The surface that this minibinder covered lay on a bacterial SnoaL-like domain-containing protein. It combined hydrophobic side chains from helices and strands with neighbouring stretches rich in charge, one basic and another acidic. The binder was a mostly helical chain of 65 residues.

Target sequence: MTDAQHIYEAWHTAAKNRDTAALIDLYHDDAEFESPLVPVIMARASGVLRGRAEIEAFLAEGTRRRPNELVRWYRDGRYLASGNLLVWEYPRQTPDGEQVDILELMELADGKIRQHRIYWGWFGTQMLVASALAKQA

Starting binder sequence: MKELTKEFKEMLKKHKIKVSDLLEKLLIGDFSEEAGKEIRYFRKKFKKEYGMKIFDVVQEIKEQQ

This is the structural model for those sequences.
């Protein structure tokens, strides 16, 4: 079993179980995490988190703020790997066909996640922009 | 459409959701099951009756202010 396969399976199992402790154990001590949701969830300007302590806080708060209703649209089962790169799509779809397309990329080192970057498609990006505009006076 | 928009704003107020926060809350999934059901109802109705998506509705409400 490759490191990519192990990390993919362990990450998705922990995420499905909402097990933040198991999730953070997969990250390297000095891992970097980047997501468009970091400023929203952590109330900070940067979308980049550095180190396990910051990443753990984000994962815990994100889990706490998401009722199970929307989380159950989680879709998985397929990933791509090349060397130490691991990539999968993580789209969510509402019953009305609204789709938040998400691609997650991880760079692995020493059997742990060293870099984790989350990319959004058009709908998520459009909502972020619209949300920012809606908040302006 | 003005009557539907008024009903929508009243529903958001009932759930203590500011219109300015709505898109952020939708993106995160940060609302109660009850609020989610009502938001989905209005979203379907705006789309069916006016061809509008929820972020168009939010933008229109903002422009009326």
């Amino acid at each position: 079993m490759t490191d990519a396969q192990h990390i993919y399976e362990a990450w998705h199992t922990a995420a499905k179980n909402r097990d933040t402790a198991a999730l953070i154990d997969l990250y390297h001590d000095d891992a970097e995490f980047e997501s468009p949701l970091v400023p929203v969830i952590m109330a900070r300007a940067s979308g980049v988190l550095r180190g396990r302590a910051e990443i753990e806080a984000f994962l815990a708060e994100g889990t706490r703020r998401r009722p199970n209703e929307l989380v159950r649209w989680y879709r998985d089962g397929r990933y791509l790997a090349s060397g130490n790169l691991l990539v999968w799509e993580y789209p969510r779809q509402t019953p009305d066909g609204e789709q938040v397309d998400i691609l997650e990329l991880m760079e692995l080192a020493d059997g742990k996640i060293r870099q984790h970057r989350i990319y959004w498609g058009w709908f998520g990006t459009q909502m972020l922009v619209a949300s920012a505009l809606a908040k302006q006076a | 459409m003005k009557e539907l928009t008024k009903e929508f704003k009243e529903m958001l107020k009932k759930h203590k959701i500011k219109v300015s926060d709505l898109l952020e809350k939708l993106l995160i999934g940060d609302f109660s099951e009850e609020a989610g059901k009502e938001i989905r109802y209005f979203r379907k109705k705006f789309k069916k009756e006016y061809g509008m998506k929820i972020f168009d509705v939010v933008q229109e409400i903002k422009e009326q202010q």

Every structure and outcome here reflects how a prediction model saw the interface, and none was measured in a laboratory. Each candidate was made from, and compared with, the best design so far, called the parent. All substitutions were in the binder.

The first candidate, p.Lys44Leu, exchanged a charge in helix 3 for a hydrophobic side chain. The starting design had no reliable placement on the target, so none of its residues had known partners. By the model, the candidate was about as likely to bind as the parent. Its placement was also uncertain, and the parent was kept.

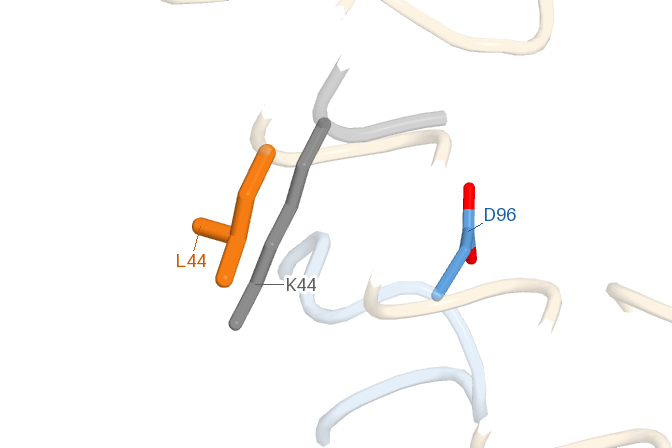
The p.Lys44Leu site is shown with target Asp96, with the old side chain gray, the new one orange and the target blue. In every panel, a dashed line is a polar contact in that particular model; the discussion ignores those that don't recur across predictions.

Next, p.Gly29Tyr put an aromatic ring into the loop after helix 2. The model rated this candidate less likely to bind. Glycine allows backbone angles that other residues resist, which the loop may have needed, but there was no dependable structure to check.

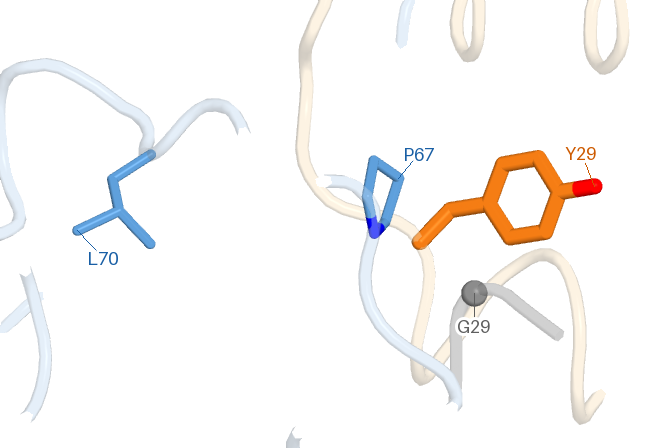
The p.Gly29Tyr substitution appears with target Pro67 and Leu70.

At the end of helix 2, p.Ile28Ala trimmed a branched side chain to a methyl group. Predicted binding became less likely. Lost hydrophobic surface was a plausible cause, although no contacts could be assigned.

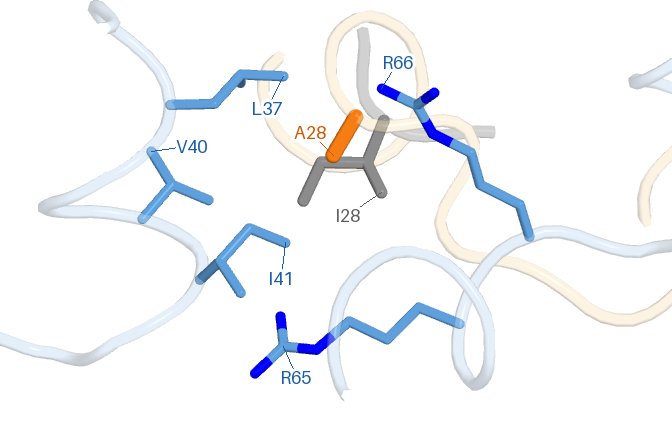
Target Leu37, Val40, Ile41, Arg65 and Arg66 are drawn around p.Ile28Ala.

Earlier in that helix, p.Ser20Arg replaced a small polar residue with a long, positive one. This candidate was less likely to bind, by the model. Its position remained unresolved, so the effects of bulk and charge could not be told apart.

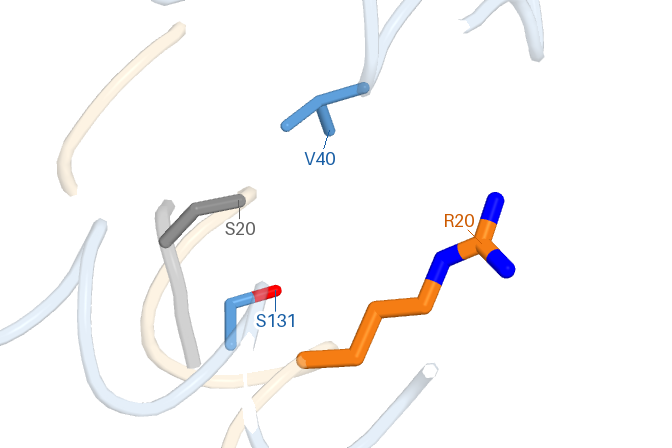
The p.Ser20Arg site is shown with target Val40 and Ser131, with the parent overlaid on the candidate's pose.

With p.Gly29Ile, the loop glycine gave way to a branched aliphatic residue. The model judged binding less likely and again could not place the binder. Since both tyrosine and isoleucine had fared poorly, small size or flexibility probably mattered here.

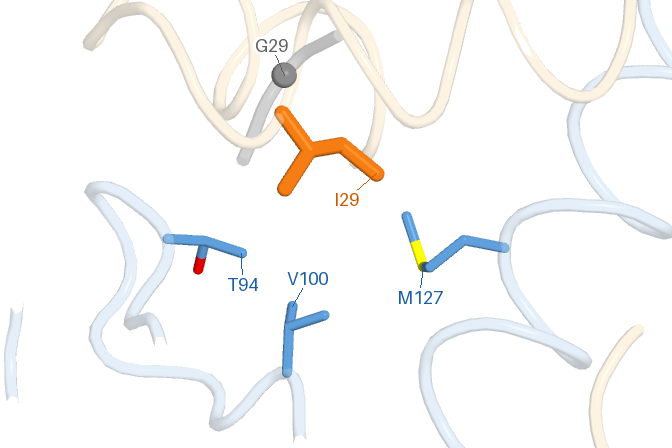
An overlay shows p.Gly29Ile with target Thr94, Val100 and Met127.

The substitution p.Leu27Asn made a helix 2 position polar with little change in size. The modelled chance of binding fell. No trustworthy contacts emerged, but asparagine is less hydrophobic than leucine and a poorer helix former, and either could have contributed.

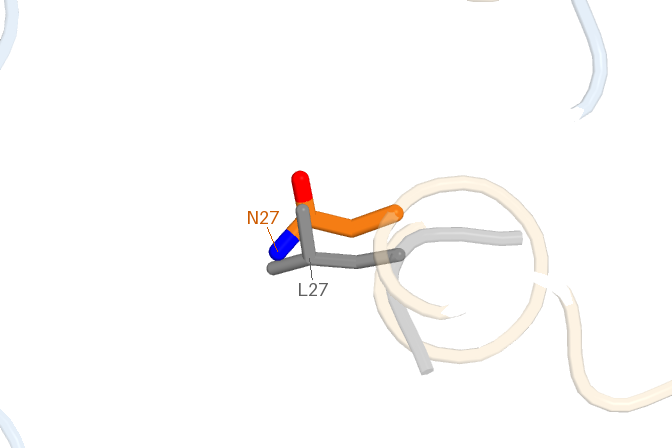
An overlay shows p.Leu27Asn, with no target residue near enough to draw.

Beside it, p.Leu26Glu exchanged a leucine for an acid. The model saw essentially no difference in the likelihood of binding. With neither design reliably docked, this said little about the leucine's value in a formed interface.

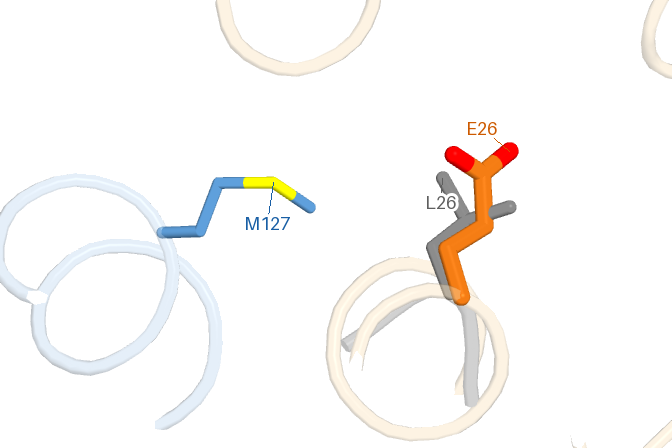
The p.Leu26Glu substitution is drawn with target Met127.

In the loop, p.Asp30Leu replaced a negative charge with a hydrocarbon side chain. The candidate came out less likely to bind in the prediction, with no credible contacts to explain why. The starting design was still the parent.

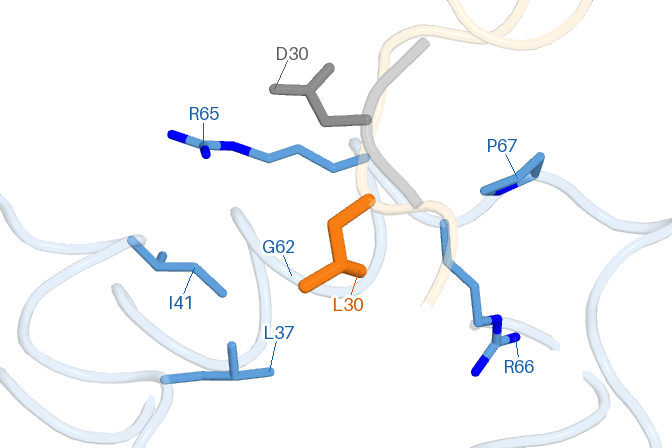
The view of p.Asp30Leu includes target Leu37, Ile41, Arg65, Arg66 and Pro67.

In helix 4, p.Lys62Ala shortened a long, positive side chain. By the model, this candidate was far more likely to bind, and it became the parent. The binder now had a well-defined position, with Ala62 just grazing target Ala134. So slight a contact suggested that the benefit came from removing lysine, whose bulk or charge may have been unwelcome near the target helix carrying Lys135.

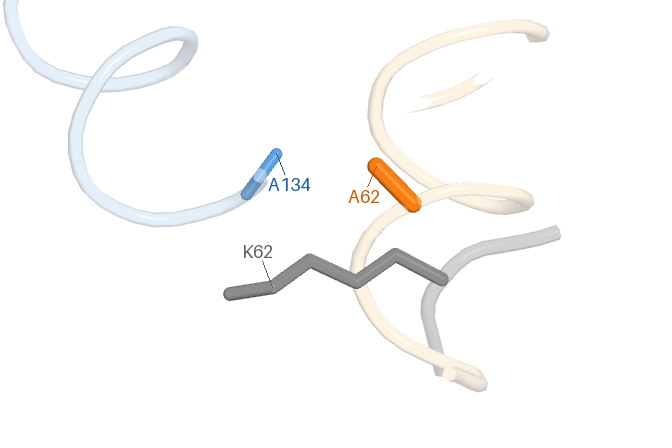
An overlay shows p.Lys62Ala beside target Ala134.

The next substitution, p.Phe31Met, changed a loop residue whose ring had only brushed target Arg65 and Pro67. Binding became much more likely in the model, and the substitution was carried forward. Met31 packed against target Pro95, and its backbone formed a hydrogen bond with target Asn68.

The whole binder also shifted. Its Leu23 met target Met127, while its Glu24 gained a salt bridge to target Arg65 and now bonded to target Ser131 through the backbone. Binder Ser20 and Ile28 lost their packing on target Lys135 and Leu37, respectively. The flexible methionine probably let the loop and helix 2 settle in a way the rigid ring had not.

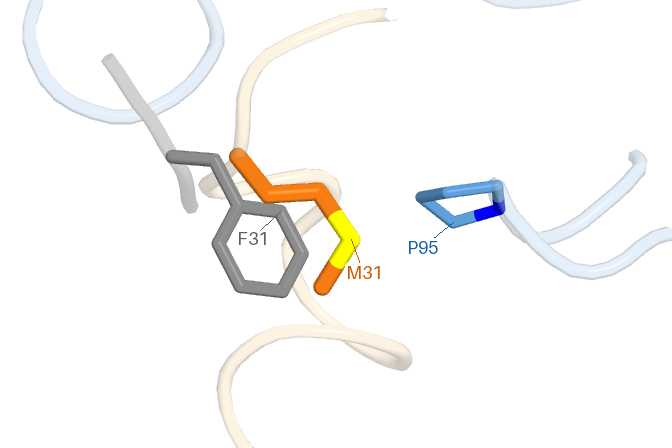
The p.Phe31Met substitution is shown with target Pro95.

One candidate paired p.Met31Tyr with p.Ile54Val. Met31 had engaged target Asn68 and Pro95, whereas Ile54, in helix 4, had scarcely reached target Asp96. The model found the pair far less likely to bind. Tyr31 still lay against Pro95 but lacked the backbone hydrogen bond, and Val54 remained marginal. Binder Arg40 gained packing on Pro95, while binder Leu26 and Arg43 lost theirs on target Asp96 and Glu98, respectively. A ring at position 31 may again have misaligned the loop, though the valine's share could not be separated.

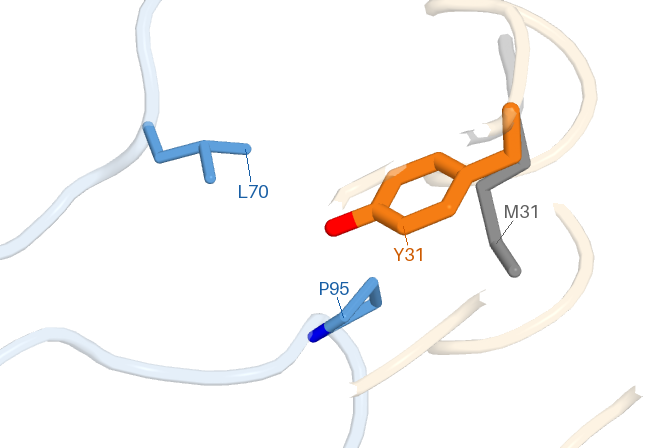
Target Leu70 and Pro95 accompany p.Met31Tyr.

The substitution p.Leu26Ser removed a helix 2 side chain that now rested on target Pro95, Asp96 and Met127. The predicted likelihood of binding dropped sharply. Ser26 formed a hydrogen bond with Asp96, but neither this nor new packing by binder Ser20 and Ala62 seemed to replace leucine's nonpolar bridge between a target loop and helix. The earlier indifference to glutamate here probably reflected a parent with no settled interface to lose.

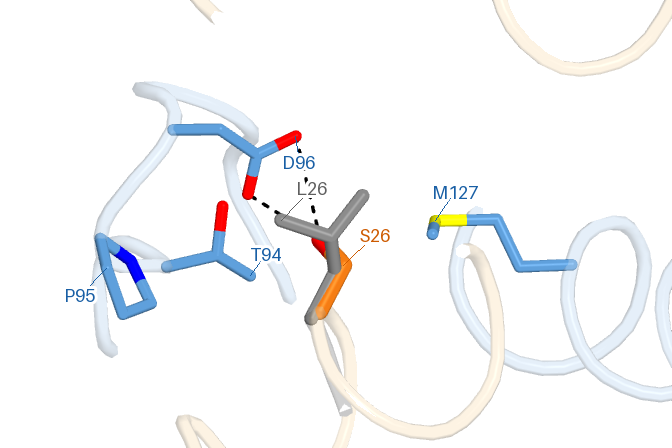
The p.Leu26Ser site is drawn with target Thr94, Pro95, Asp96 and Met127.

In helix 3, p.Arg43His replaced an arginine that had packed against target Asp96 and Glu98, formed salt bridges with both and hydrogen-bonded to the Asp96 backbone. This candidate was far less likely to bind, by the model, and could no longer be placed reliably. Histidine, shorter and mostly uncharged at neutral pH, presumably could not hold the acidic patch.

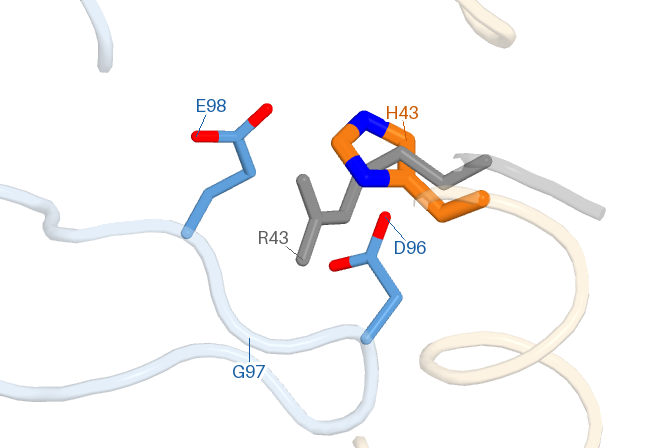
An overlay shows p.Arg43His with target Asp96, Gly97 and Glu98.

With p.Ile28Glu, an acid entered helix 2 where isoleucine had nestled against target Val40, Ile41 and Arg65, its backbone bonded to target Arg66. The model considered binding less likely. Glu28 kept that bond, touched target Leu37 and formed a salt bridge with Arg65, but binder Glu24 lost its own bridge to that arginine. The candidate had apparently traded one ion pair for another while giving up hydrophobic packing, a reading that also fitted the alanine result.

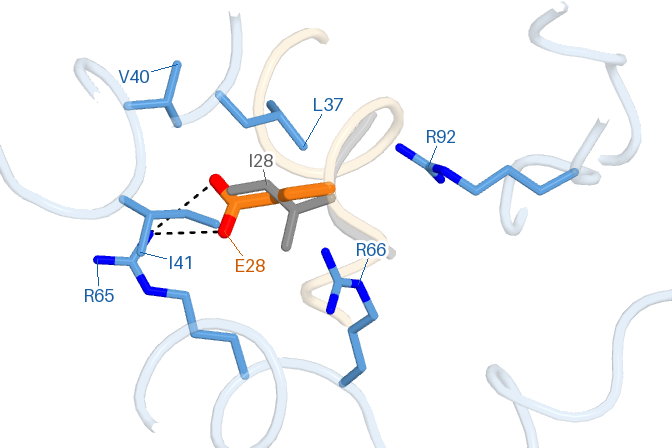
The p.Ile28Glu site appears among target Leu37, Val40, Ile41, Arg65, Arg66 and Arg92.

Two loop substitutions, p.Asp30Tyr and p.Ser32Lys, came together. Asp30 had lain against target Arg65 in a salt bridge, and Ser32 had lightly touched target Asn68. The prediction made binding much less likely, and the binder's placement became uncertain. Removing an acid and adding a base near the target's arginines may have been unfavourable, but neither substitution could be blamed alone.

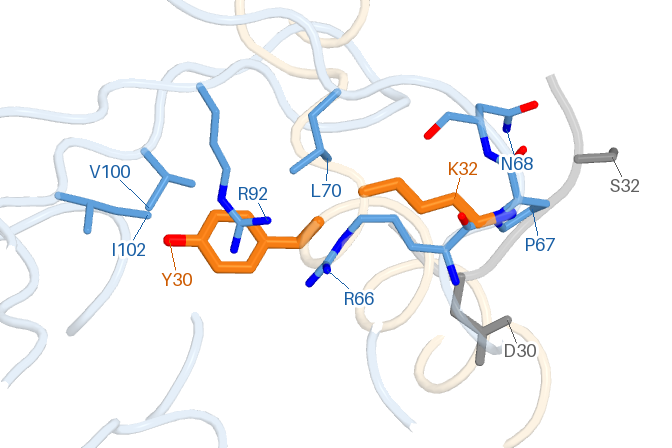
An overlay shows p.Asp30Tyr and p.Ser32Lys with target residues including Arg66, Pro67, Asn68 and Arg92.

Another candidate combined p.Asp30Thr and p.Arg43Lys, altering the salt-bridge partners of target Arg65 and of target Asp96 and Glu98, respectively. It was far less likely to bind, according to the model. Thr30 still touched Arg65 but had no charge to pair with it. Lys43 kept the salt bridges and hydrogen bond, yet lost arginine's close packing. Either loss could have mattered, as could binder Ile28 parting from target Ile41, and new contacts from binder Arg40 and Gln59 evidently did not compensate.

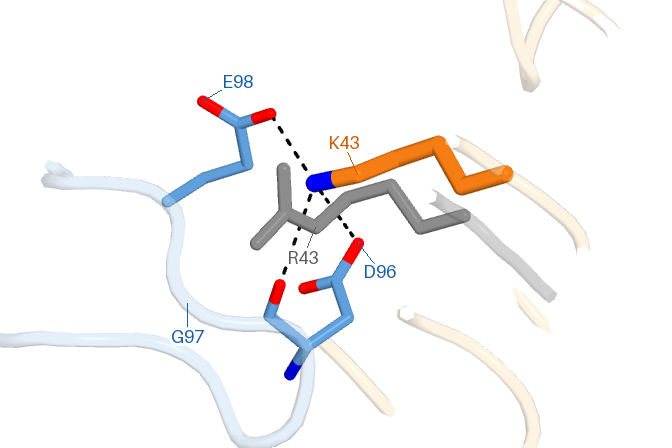
The p.Arg43Lys substitution is shown with target Asp96, Gly97 and Glu98.

The pair p.Ser20Ala and p.Ile61Leu altered the periphery. Ser20 in helix 2 had skimmed target Ser131, Ala134 and Lys135, while Ile61 in helix 4 had no consistent target partner. By the model, binding was less likely. Ala20 packed against Lys135 and Leu61 still made no lasting contact, so the contacts did not explain the decline.

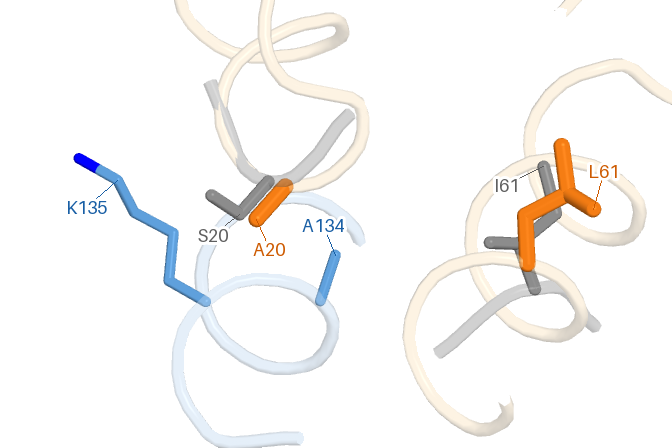
Target Ala134 and Lys135 are drawn with p.Ser20Ala and p.Ile61Leu.

In helix 4, p.Ala62Tyr enlarged a residue that, in this parent, only just reached target Ala137. The model ranked the candidate less likely to bind. Tyr62 packed on target Ala134, and binder Lys53 took over from Arg43 in packing on target Glu98. Alanine had now outperformed both lysine and tyrosine, suggesting that a small residue suited this spot.

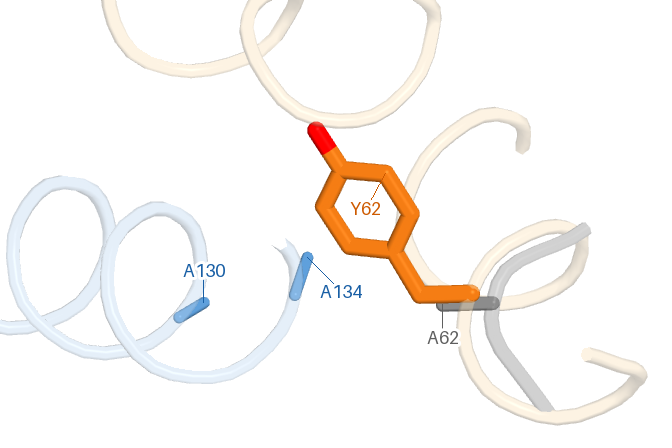
An overlay shows p.Ala62Tyr with target Ala130 and Ala134.

Also in helix 4, p.Phe55Arg was combined with p.Gln59Val. Phe55 had rested on target Phe123, Gln126, Met127 and Ala130, while Gln59 had hardly met target Leu133. This candidate was more likely to bind, by the model, and replaced the parent. Arg55 gave up Phe123, kept the other partners and added a hydrogen bond to Gln126. Val59 packed against Ala130 and Leu133, and binder Ala62 and Glu63 settled onto target Ala134 and Ala137, although binder Glu24 lost its links to target Arg65 and Ser131. A closer fit between the two helices probably helped, but the credit belonged to the pair.

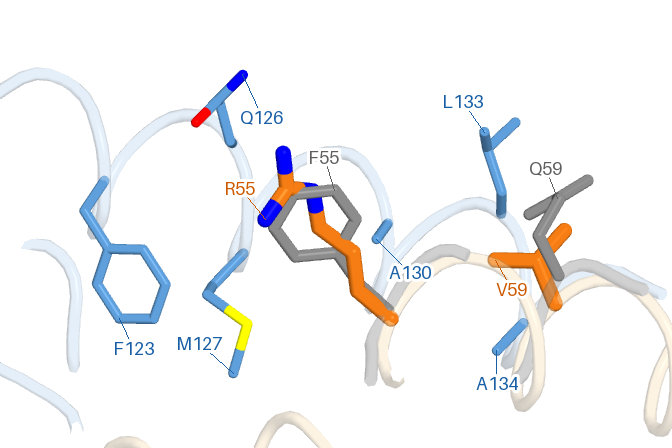
The p.Phe55Arg and p.Gln59Val sites are shown with target Phe123, Gln126, Met127, Ala130, Leu133 and Ala134.

That candidate was the best overall, carrying p.Phe31Met, p.Phe55Arg, p.Gln59Val and p.Lys62Ala. The model was confident of its interface and rated it far more likely to bind than the starting design.

Final binder sequence: MKELTKEFKEMLKKHKIKVSDLLEKLLIGDMSEEAGKEIRYFRKKFKKEYGMKIRDVVVEIAEQQ

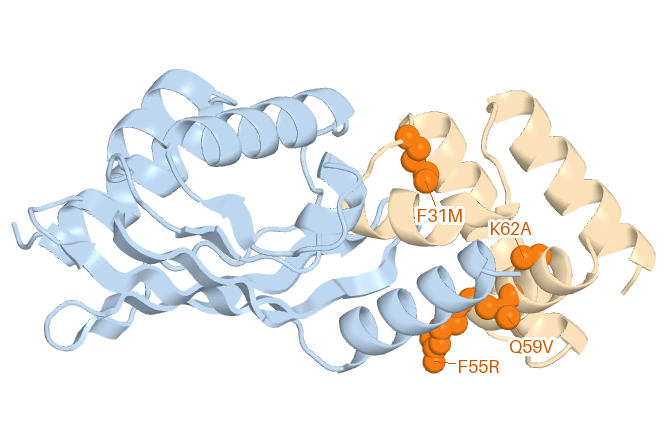
The whole complex is shown with the target pale blue, the binder pale orange and the side chains that differ from the start as orange spheres.

The predictions favoured a hydrophobic centre on binder helix 2. Leu23, Leu26 and Leu27 gathered around target Met127, Leu27 also reached target Trp120 and Leu128, and Ile28 covered target Val40 and Ile41. Complementary charges flanked this centre, with binder Arg43 against target Asp96 and Glu98, binder Asp30 against target Arg65, and the untested binder Asp21 and Glu24 against target Lys135. The binder's loop did best with glycine at 29 and flexible methionine at 31. Along helix 4, the model preferred a small residue at 62 and, as a pair, a long hydrogen-bond donor at 55 with a compact hydrophobic residue at 59.

The predictions argued against shrinking the helix 2 hydrophobic residues or making them polar, adding bulk at 29 or 62, placing a ring at 31, or disturbing the charged anchors at 30 and 43. At positions 26 and 28, a new hydrogen bond or salt bridge did not appear to repay the nonpolar packing it displaced.